# Designing a minibinder against ApaG

The target is the Co2+/Mg2+ efflux protein ApaG from Planctomycetota.

Target sequence: MQSSPPASSRRPACRGSESTSNGFRIAVFPTYLPDHSDPEARQFIFGYRIRIANESQITAQLLLRHWTIVDAHGRGNEVQGEGVVGQQPILRPGQSFEYSSFCPLPTAWGTMEGHYVFQREGDESIFEVPIARFYLVAPTETN

Starting binder sequence: EKVRVRIYPDGFVEVQFGEDDVTEEDLFNAFMDAVSENPNLSLKKFKLFWKLLKQFWREYKKEKQ

Structure prediction before any mutation:
Amino acid sequence: MQSSPPASSRRPACRGSESTSNGFRIAVFPTYLPDHSDPEARQFIFGYRIRIANESQITAQLLLRHWTIVDAHGRGNEVQGEGVVGQQPILRPGQSFEYSSFCPLPTAWGTMEGHYVFQREGDESIFEVPIARFYLVAPTETN
Amino acid sequence: EKVRVRIYPDGFVEVQFGEDDVTEEDLFNAFMDAVSENPNLSLKKFKLFWKLLKQFWREYKKEKQ
């Protein structure tokens, strides 16, 4: 049945995401962190870096963030909070903000997605900027 | 400010590196500031977060080259 060994050794890897909404670009760069993980204990640790770039002509302040995290069994977890890294950064046209964090999963893969809530300078109107789904994937082959 | 670290009660850590060069001492001082705001942080989480922060710092330095 499985007599074609070479192709089966290729393993899926984390898959980042990138999207733009209201002129704000969100790019996410995830990676599996094997040195911090313990698969026998069902602890899979993923790092991710996010770049938030204001490609619009307006200035806005990041106020809130919202995450939906889903493991391989479809079990979800919601994370909400004010700002990022203890800040509510104000991004002028052309400015960007970058930060890193991690996500533990009880399964070898899962997903993250969400949005930021921004407020425009001037009229103080509110808008959401989606964080497109990205994939957290640990290799399953041992050796 | 060269680096900012935030620890959350839910057991997460975030880091933002500024445009200046960041030394390990800068990172540790930022980490300890975050720890001081989270007095119930377990030793296990303390060790994990410090290791994670150093890895993020090494990748940050690599990208600046």
């Amino acid at each position: 049945m499985q007599s074609s060994p070479p192709a089966s050794s290729r393993r899926p890897a984390c898959r980042g995401s990138e999207s733009t909404s209201n002129g704000f670009r969100i790019a996410v760069f995830p990676t599996y962190l094997p040195d911090h993980s313990d698969p026998e204990a069902r602890q899979f640790i993923f790092g991710y870096r996010i770049r938030i770039a204001n490609e619009s002509q307006i200035t806005a302040q990041l106020l809130l963030r919202h995450w939906t995290i889903v493991d391989a069994h479809g079990r979800g977890n919601e994370v909400q909070g004010e700002g990022v890294v203890g800040q509510q950064p104000i991004l002028r046209p052309g400015q960007s903000f970058e930060y890193s964090s991690f996500c533990p999963l009880p399964t070898a893969w899962g997903t993250m997605e969400g949005h930021y809530v921004f407020q425009r300078e001037g009229d103080e109107s509110i808008f959401e900027v989606p964080i497109a789904r990205f994939y957290l994937v640990a290799p399953t082959e041992t050796n | 400010e060269k680096v900012r670290v935030r620890i959350y009660p839910d057991g997460f850590v975030e880091v933002q590196f500024g445009e200046d060069d960041v030394t390990e001492e800068d990172l540790f001082n930022a980490f300890m500031d975050a720890v001081s705001e989270n007095p119930n942080l377990s030793l296990k989480k303390f060790k994990l977060f410090w290791k994670l922060l150093k890895q993020f710092w090494r990748e940050y330095k690599k990208e600046k080259q």

All structures and binding changes described here are computational predictions, not laboratory measurements.

## 1. K51G

Is K51G a downgrade from the starting design? No, it is a predicted upgrade, and this mutant becomes the current lead.

Lys51, in the binder's second helix, only grazes the target's His36, and glycine does the same. A small residue may suit this spot better than a long, charged one, but the contacts do not explain the gain.

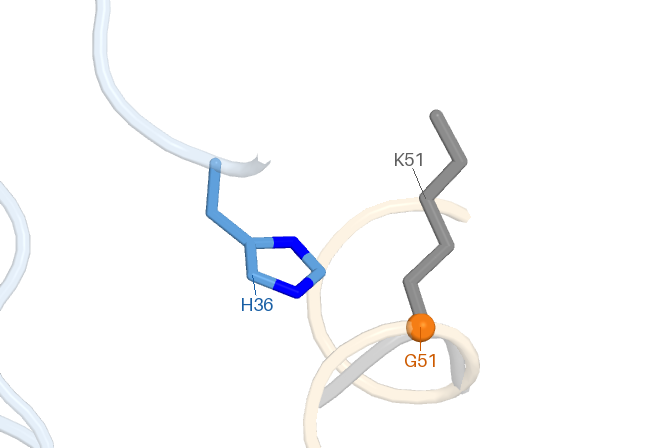
K51G beside target His36, with the old side chain in gray, the new residue in orange and the target in blue. The close-ups each come from a single predicted structure, whose polar contacts are dashed; the text goes by what most predictions agree on, which may be fewer bonds.

## 2. V15Y+L48F

Does V15Y+L48F weaken or strengthen the binder's grip? It greatly weakens the predicted grip, so the current lead stays.

Val15, in the binder's second strand, lies against target Ser100 and shares a backbone hydrogen bond with it. Leu48, in the second helix, rests on target His36 and Phe102. The mutant cannot be placed reliably on the target. Added bulk may disrupt the strand pairing, though neither mutation is tested alone here.

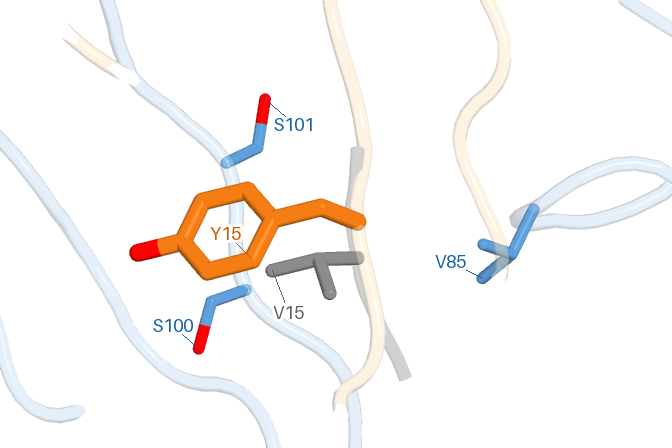
V15Y with target Val85, Ser100 and Ser101.

## 3. G51T+E63Y

How does G51T+E63Y fare against the current lead? It is predicted to fare worse and is set aside.

On the binder's second helix, Thr51 gains a hydrogen bond to target His36, and Gln55 settles against that histidine too. Tyr63, however, merely leans on target Arg49, where Glu63 forms a salt bridge. Losing the charge pair may outweigh the new contacts, or position 51 may prefer glycine.

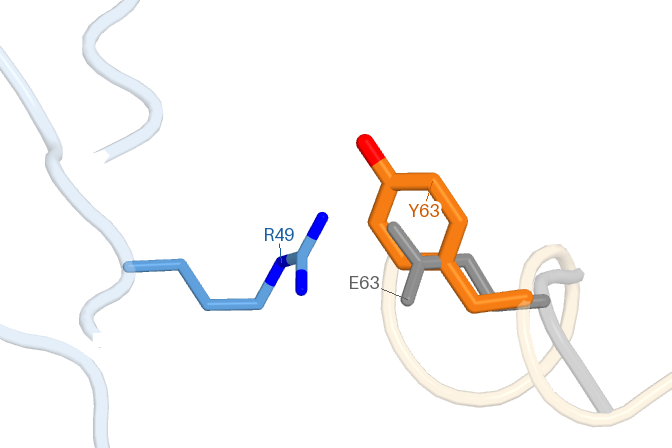
E63Y with target Arg49.

## 4. F49L

Does F49L make a better binder? No, the prediction is a worse one, and Phe49 stays.

Both residues reach from the second helix to target Phe102. With leucine, binder Tyr8 loses its hydrogen bond to target Arg65, and binder Glu14 loses contact with target Ser101. The larger aromatic side chain probably fills the space beside Phe102 better.

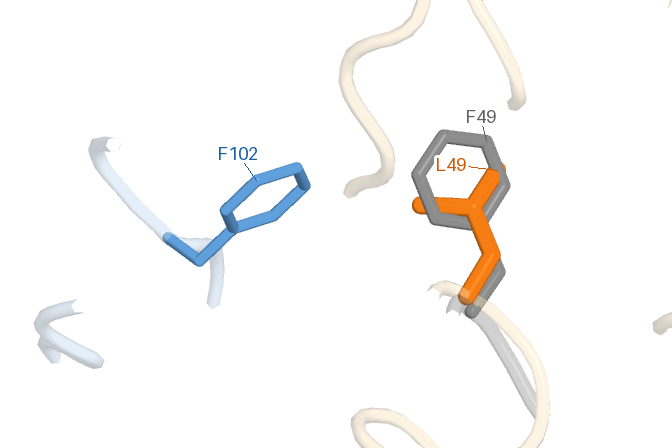
F49L with target Phe102.

## 5. F12P+V15K

Should F12P+V15K count as a downgrade from the current lead? Yes, it is a large predicted downgrade, and neither mutation is kept.

In the current lead's second strand, Phe12 touches target Phe102 and Val15 pairs with target Ser100. No trustworthy bound arrangement emerges for the mutant. Proline fits strands poorly, and lysine replaces a strand-favoring residue with a flexible, charged one, so either could be responsible.

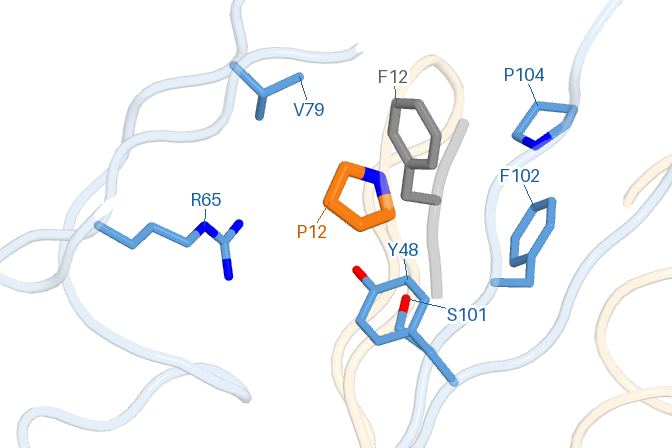
F12P laid onto the earlier design's pose, with target residues including Val79, Phe102 and Pro104.

## 6. E14F+F17Y

Does E14F+F17Y loosen or tighten the hold on the target? It loosens the computed hold sharply, and the current lead stands.

Glu14, in the binder's second strand, forms a salt bridge with target Arg65, hydrogen-bonds to the backbone of target Val85, and nestles against Val85, Tyr99 and Ser101. Binder Phe17 makes no lasting contact. The mutant's position is uncertain, but E14F is the likelier cause, since a phenyl ring can make neither polar interaction.

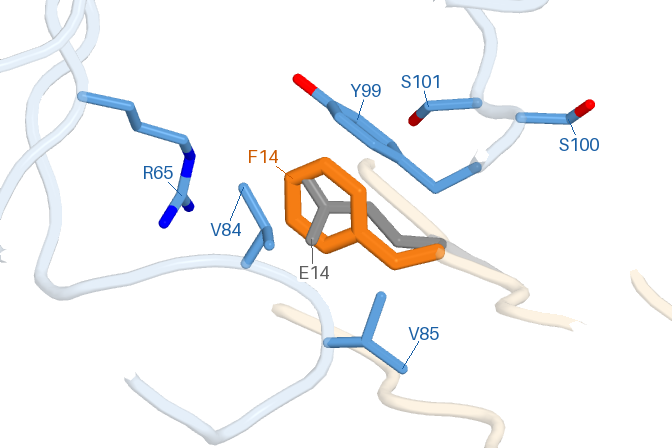
E14F with target residues including Arg65, Val85 and Tyr99.

## 7. E14W

How does E14W compare with the current lead? It fares far worse in the prediction and is dropped.

This single mutation is enough to leave the binder without a dependable placement. Tryptophan cannot replace the salt bridge to target Arg65, and its bulk may fit poorly beside target Val85 and Tyr99.

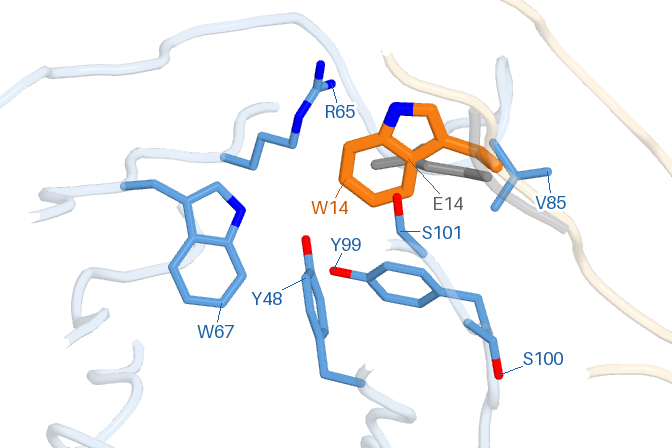
E14W with target residues including Arg65, Trp67, Val85 and Tyr99.

## 8. E14Y

Does E14Y improve the binder? No, it is expected to bind far worse, so Glu14 remains.

Tyrosine still lies against target Val85, Tyr99 and Ser101. It loses the salt bridge to Arg65 and the hydrogen bond to the Val85 backbone, while binder Tyr8 also loses its bond to Arg65. Filling this site apparently cannot substitute for satisfying its polar groups.

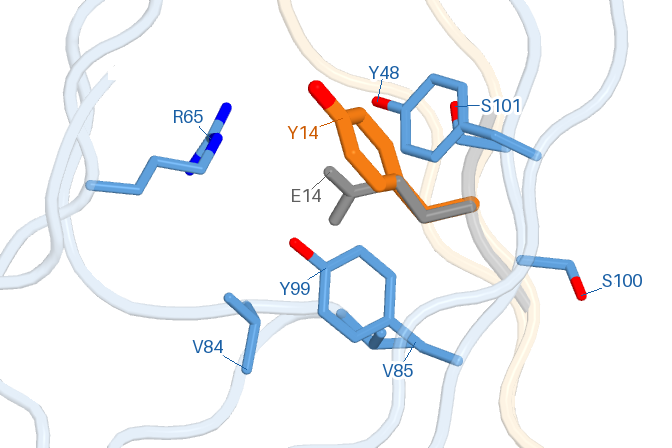
E14Y with target residues including Arg65, Val85, Tyr99 and Ser101.

## 9. V13L+L52I

Is V13L+L52I a step down? No, it is a predicted step up, and both mutations join K51G in the current lead.

In the second strand, Leu13 keeps valine's backbone hydrogen bond to target Ser101 and its contact with Phe102. In the second helix, Ile52 retains target His36 and Phe102 and also reaches Leu33. A better hydrophobic fit is plausible, though neither mutation can take sole credit.

The gain comes despite losing the hydrogen bond from binder Tyr8 to target Arg65, and the contacts of binder Phe12 and Glu14 with target Phe102 and Ser101, respectively.

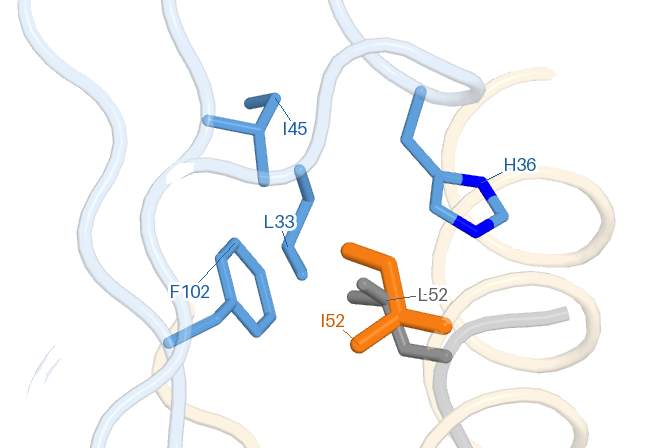
L52I with target Leu33, His36, Ile45 and Phe102.

## 10. L48F

Does L48F weaken or strengthen the grip? Neither: the predicted grip is essentially unchanged, and Leu48 stays.

In the current lead, Leu48 only brushes target His36. Phenylalanine instead rests on target Ile45 and Phe102, so extra contact need not bring a benefit. Its tolerance here also points toward V15Y as the problem in mutant 2, although the surrounding sequence now differs.

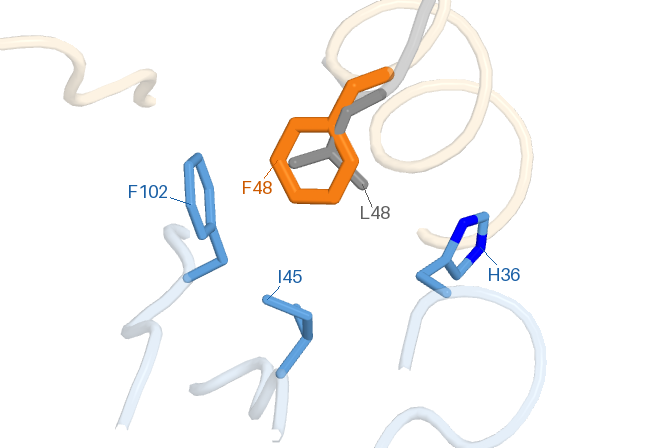
L48F with target His36, Ile45 and Phe102.

## 11. D10A+E14K

How does D10A+E14K fare against the current lead? Its computed binding is far worse, and it is discarded.

Ala10 gives up the faint contact between the binder's loop residue Asp10 and target Val79. Lys14 still touches target Val85 and Tyr99 and adds a hydrogen bond to Ser101, but it puts a positive charge beside Arg65. Binder Tyr8 and Gln16 also lose hydrogen bonds to target Gly86 and Gln87, respectively. Turning a salt bridge into repulsion is probably the main cost.

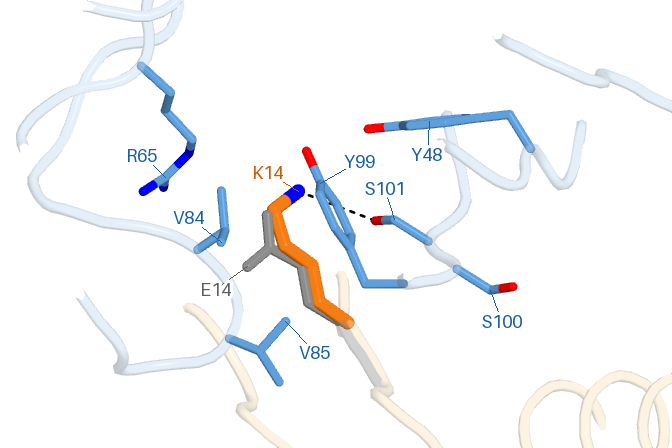
E14K with target residues including Arg65, Val85, Tyr99 and Ser101.

## 12. F49V+E63Q

Does F49V+E63Q give a better binder? No, it gives a worse one in the prediction and is not carried forward.

Val49 still touches target Phe102, with a smaller side chain. Neutral Gln63 scarcely reaches target Arg49, so that salt bridge disappears. Binder Tyr8 also loses its bonds to the target backbone at Val85 and Gly86, and binder Phe12 leaves target Val79. Both mutations may contribute, in keeping with mutants 3 and 4.

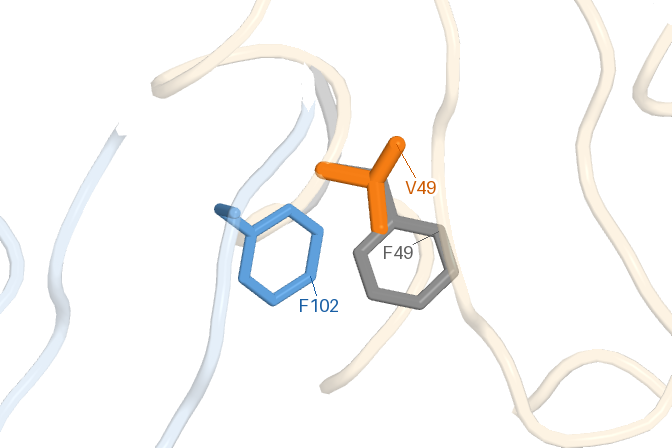
F49V with target Phe102.

## 13. G51K+I52L

Is G51K+I52L a downgrade? Yes, predicted binding falls, so the current lead keeps Gly51 and Ile52.

This mutant restores two starting residues. Lys51 skims target His36 just as glycine does, while Leu52 holds His36 and Phe102 but loses Leu33. The result supports Gly51 and Ile52 as a pair without separating their effects.

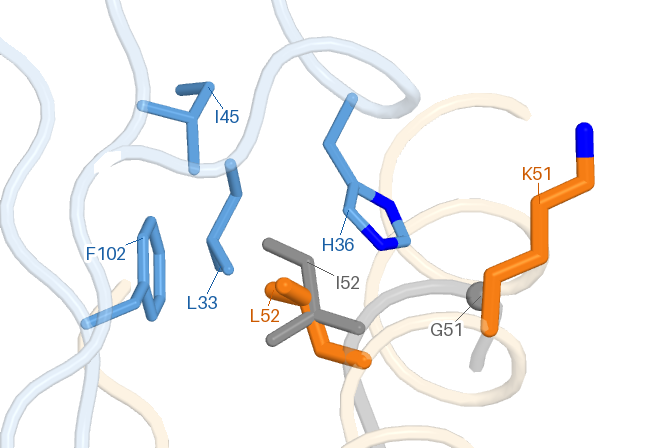
G51K+I52L with target Leu33, His36, Ile45 and Phe102.

## 14. R4V+R6N

Does R4V+R6N loosen or tighten the hold? Neither: the modelled hold is about the same, and the current lead is retained.

In the binder's first strand, Val4 keeps arginine's contact with target Val85 but loses Gln87. Asn6 covers target Val85 and Gly86 as Arg6 does, and binder Tyr8 gains a hydrogen bond to the backbone of target Glu82. Neither arginine forms a salt bridge with the target, which may explain why they are replaceable.

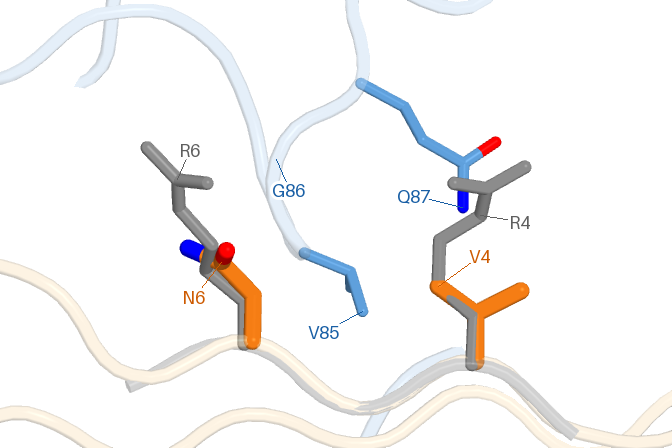
R4V+R6N with target Val85, Gly86 and Gln87.

## 15. G18L+Q55T

How does G18L+Q55T compare with the current lead? It is predicted to fare better and takes over as the current lead.

Thr55, in the second helix, preserves glutamine's hydrogen bond to target His36, and the backbone of binder Gly51 now bonds to His36 too. Binder Gln16 loses its bond to target Gln87. Loop position 18 has no persistent target contact with either residue. The shorter threonine may let the helix settle against His36, but an indirect effect of Leu18 is also possible.

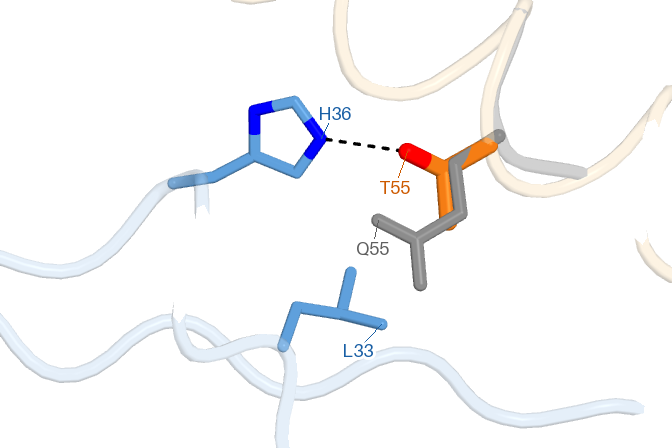
Q55T with target Leu33 and His36.

## 16. R6L+E14V

Does R6L+E14V make a better binder? No, it is predicted to be far worse, and neither mutation is adopted.

Leu6 keeps target Val85 but loses Gly86. Val14 touches target Val85 and Ser101 but gives up Tyr99, the Arg65 salt bridge and the bond to the Val85 backbone. Binder Arg4 gains contact with Val85, and binder Gln16 regains its bond to target Gln87, without making up the difference. Given the other mutants at position 14, losing glutamate is the likely cause.

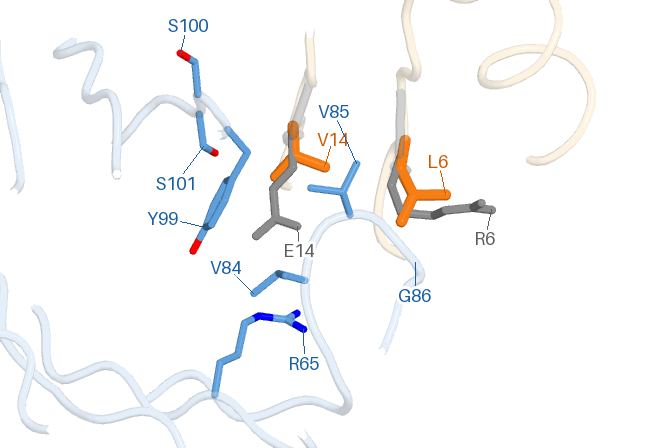
R6L+E14V with target residues including Arg65, Val85, Gly86 and Ser101.

## What the predictions favor

The best design is mutant 15, which carries V13L+G18L+K51G+L52I+Q55T. It is predicted to bind far better than the starting design, with a confidently modelled interface.

Its sequence: EKVRVRIYPDGFLEVQFLEDDVTEEDLFNAFMDAVSENPNLSLKKFKLFWGILKTFWREYKKEKQ

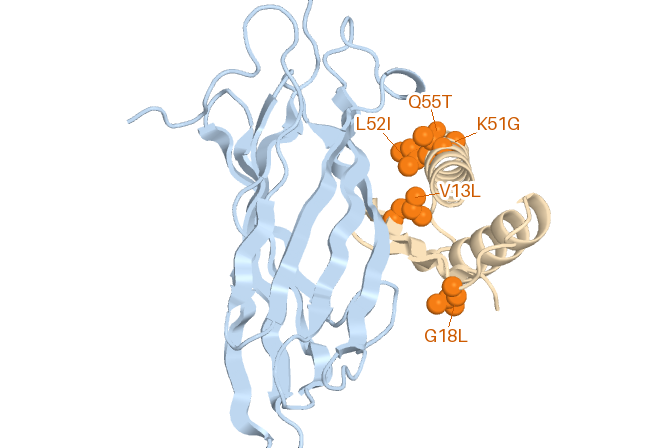
The whole complex, with the target in pale blue, the binder in pale orange and the side chains that differ from the start as orange spheres.

The predictions favor a binder strand whose positions 13 and 15 make backbone hydrogen bonds to target Ser101 and Ser100. On that strand, the clearest preference is for Glu14, which engages both target Arg65 and the Val85 backbone. Every mutant with an aromatic residue, lysine or valine there is predicted to be far worse. Proline at binder position 12 and tyrosine or lysine at 15 also look risky, although they appear only in double mutants.

On the binder's second helix, the predictions favor aromatic Phe49 and aliphatic Ile52, which join the strand's Leu13 around target Phe102. Smaller aliphatic residues at 49 are best avoided. Gly51 and the short, polar Thr55 appear to suit target His36, and an acidic residue at 63 seems worth keeping opposite target Arg49. The evidence for positions 13, 52, 55 and 63 comes only from paired mutations.

Binder Tyr8 bonds to the target backbone at Val85 and Gly86, and binder Phe56 covers target Gly47, Ser100 and Ser101, but neither is tested by mutation. Binder positions 4, 6 and 48 tolerate some change, with no predicted gain.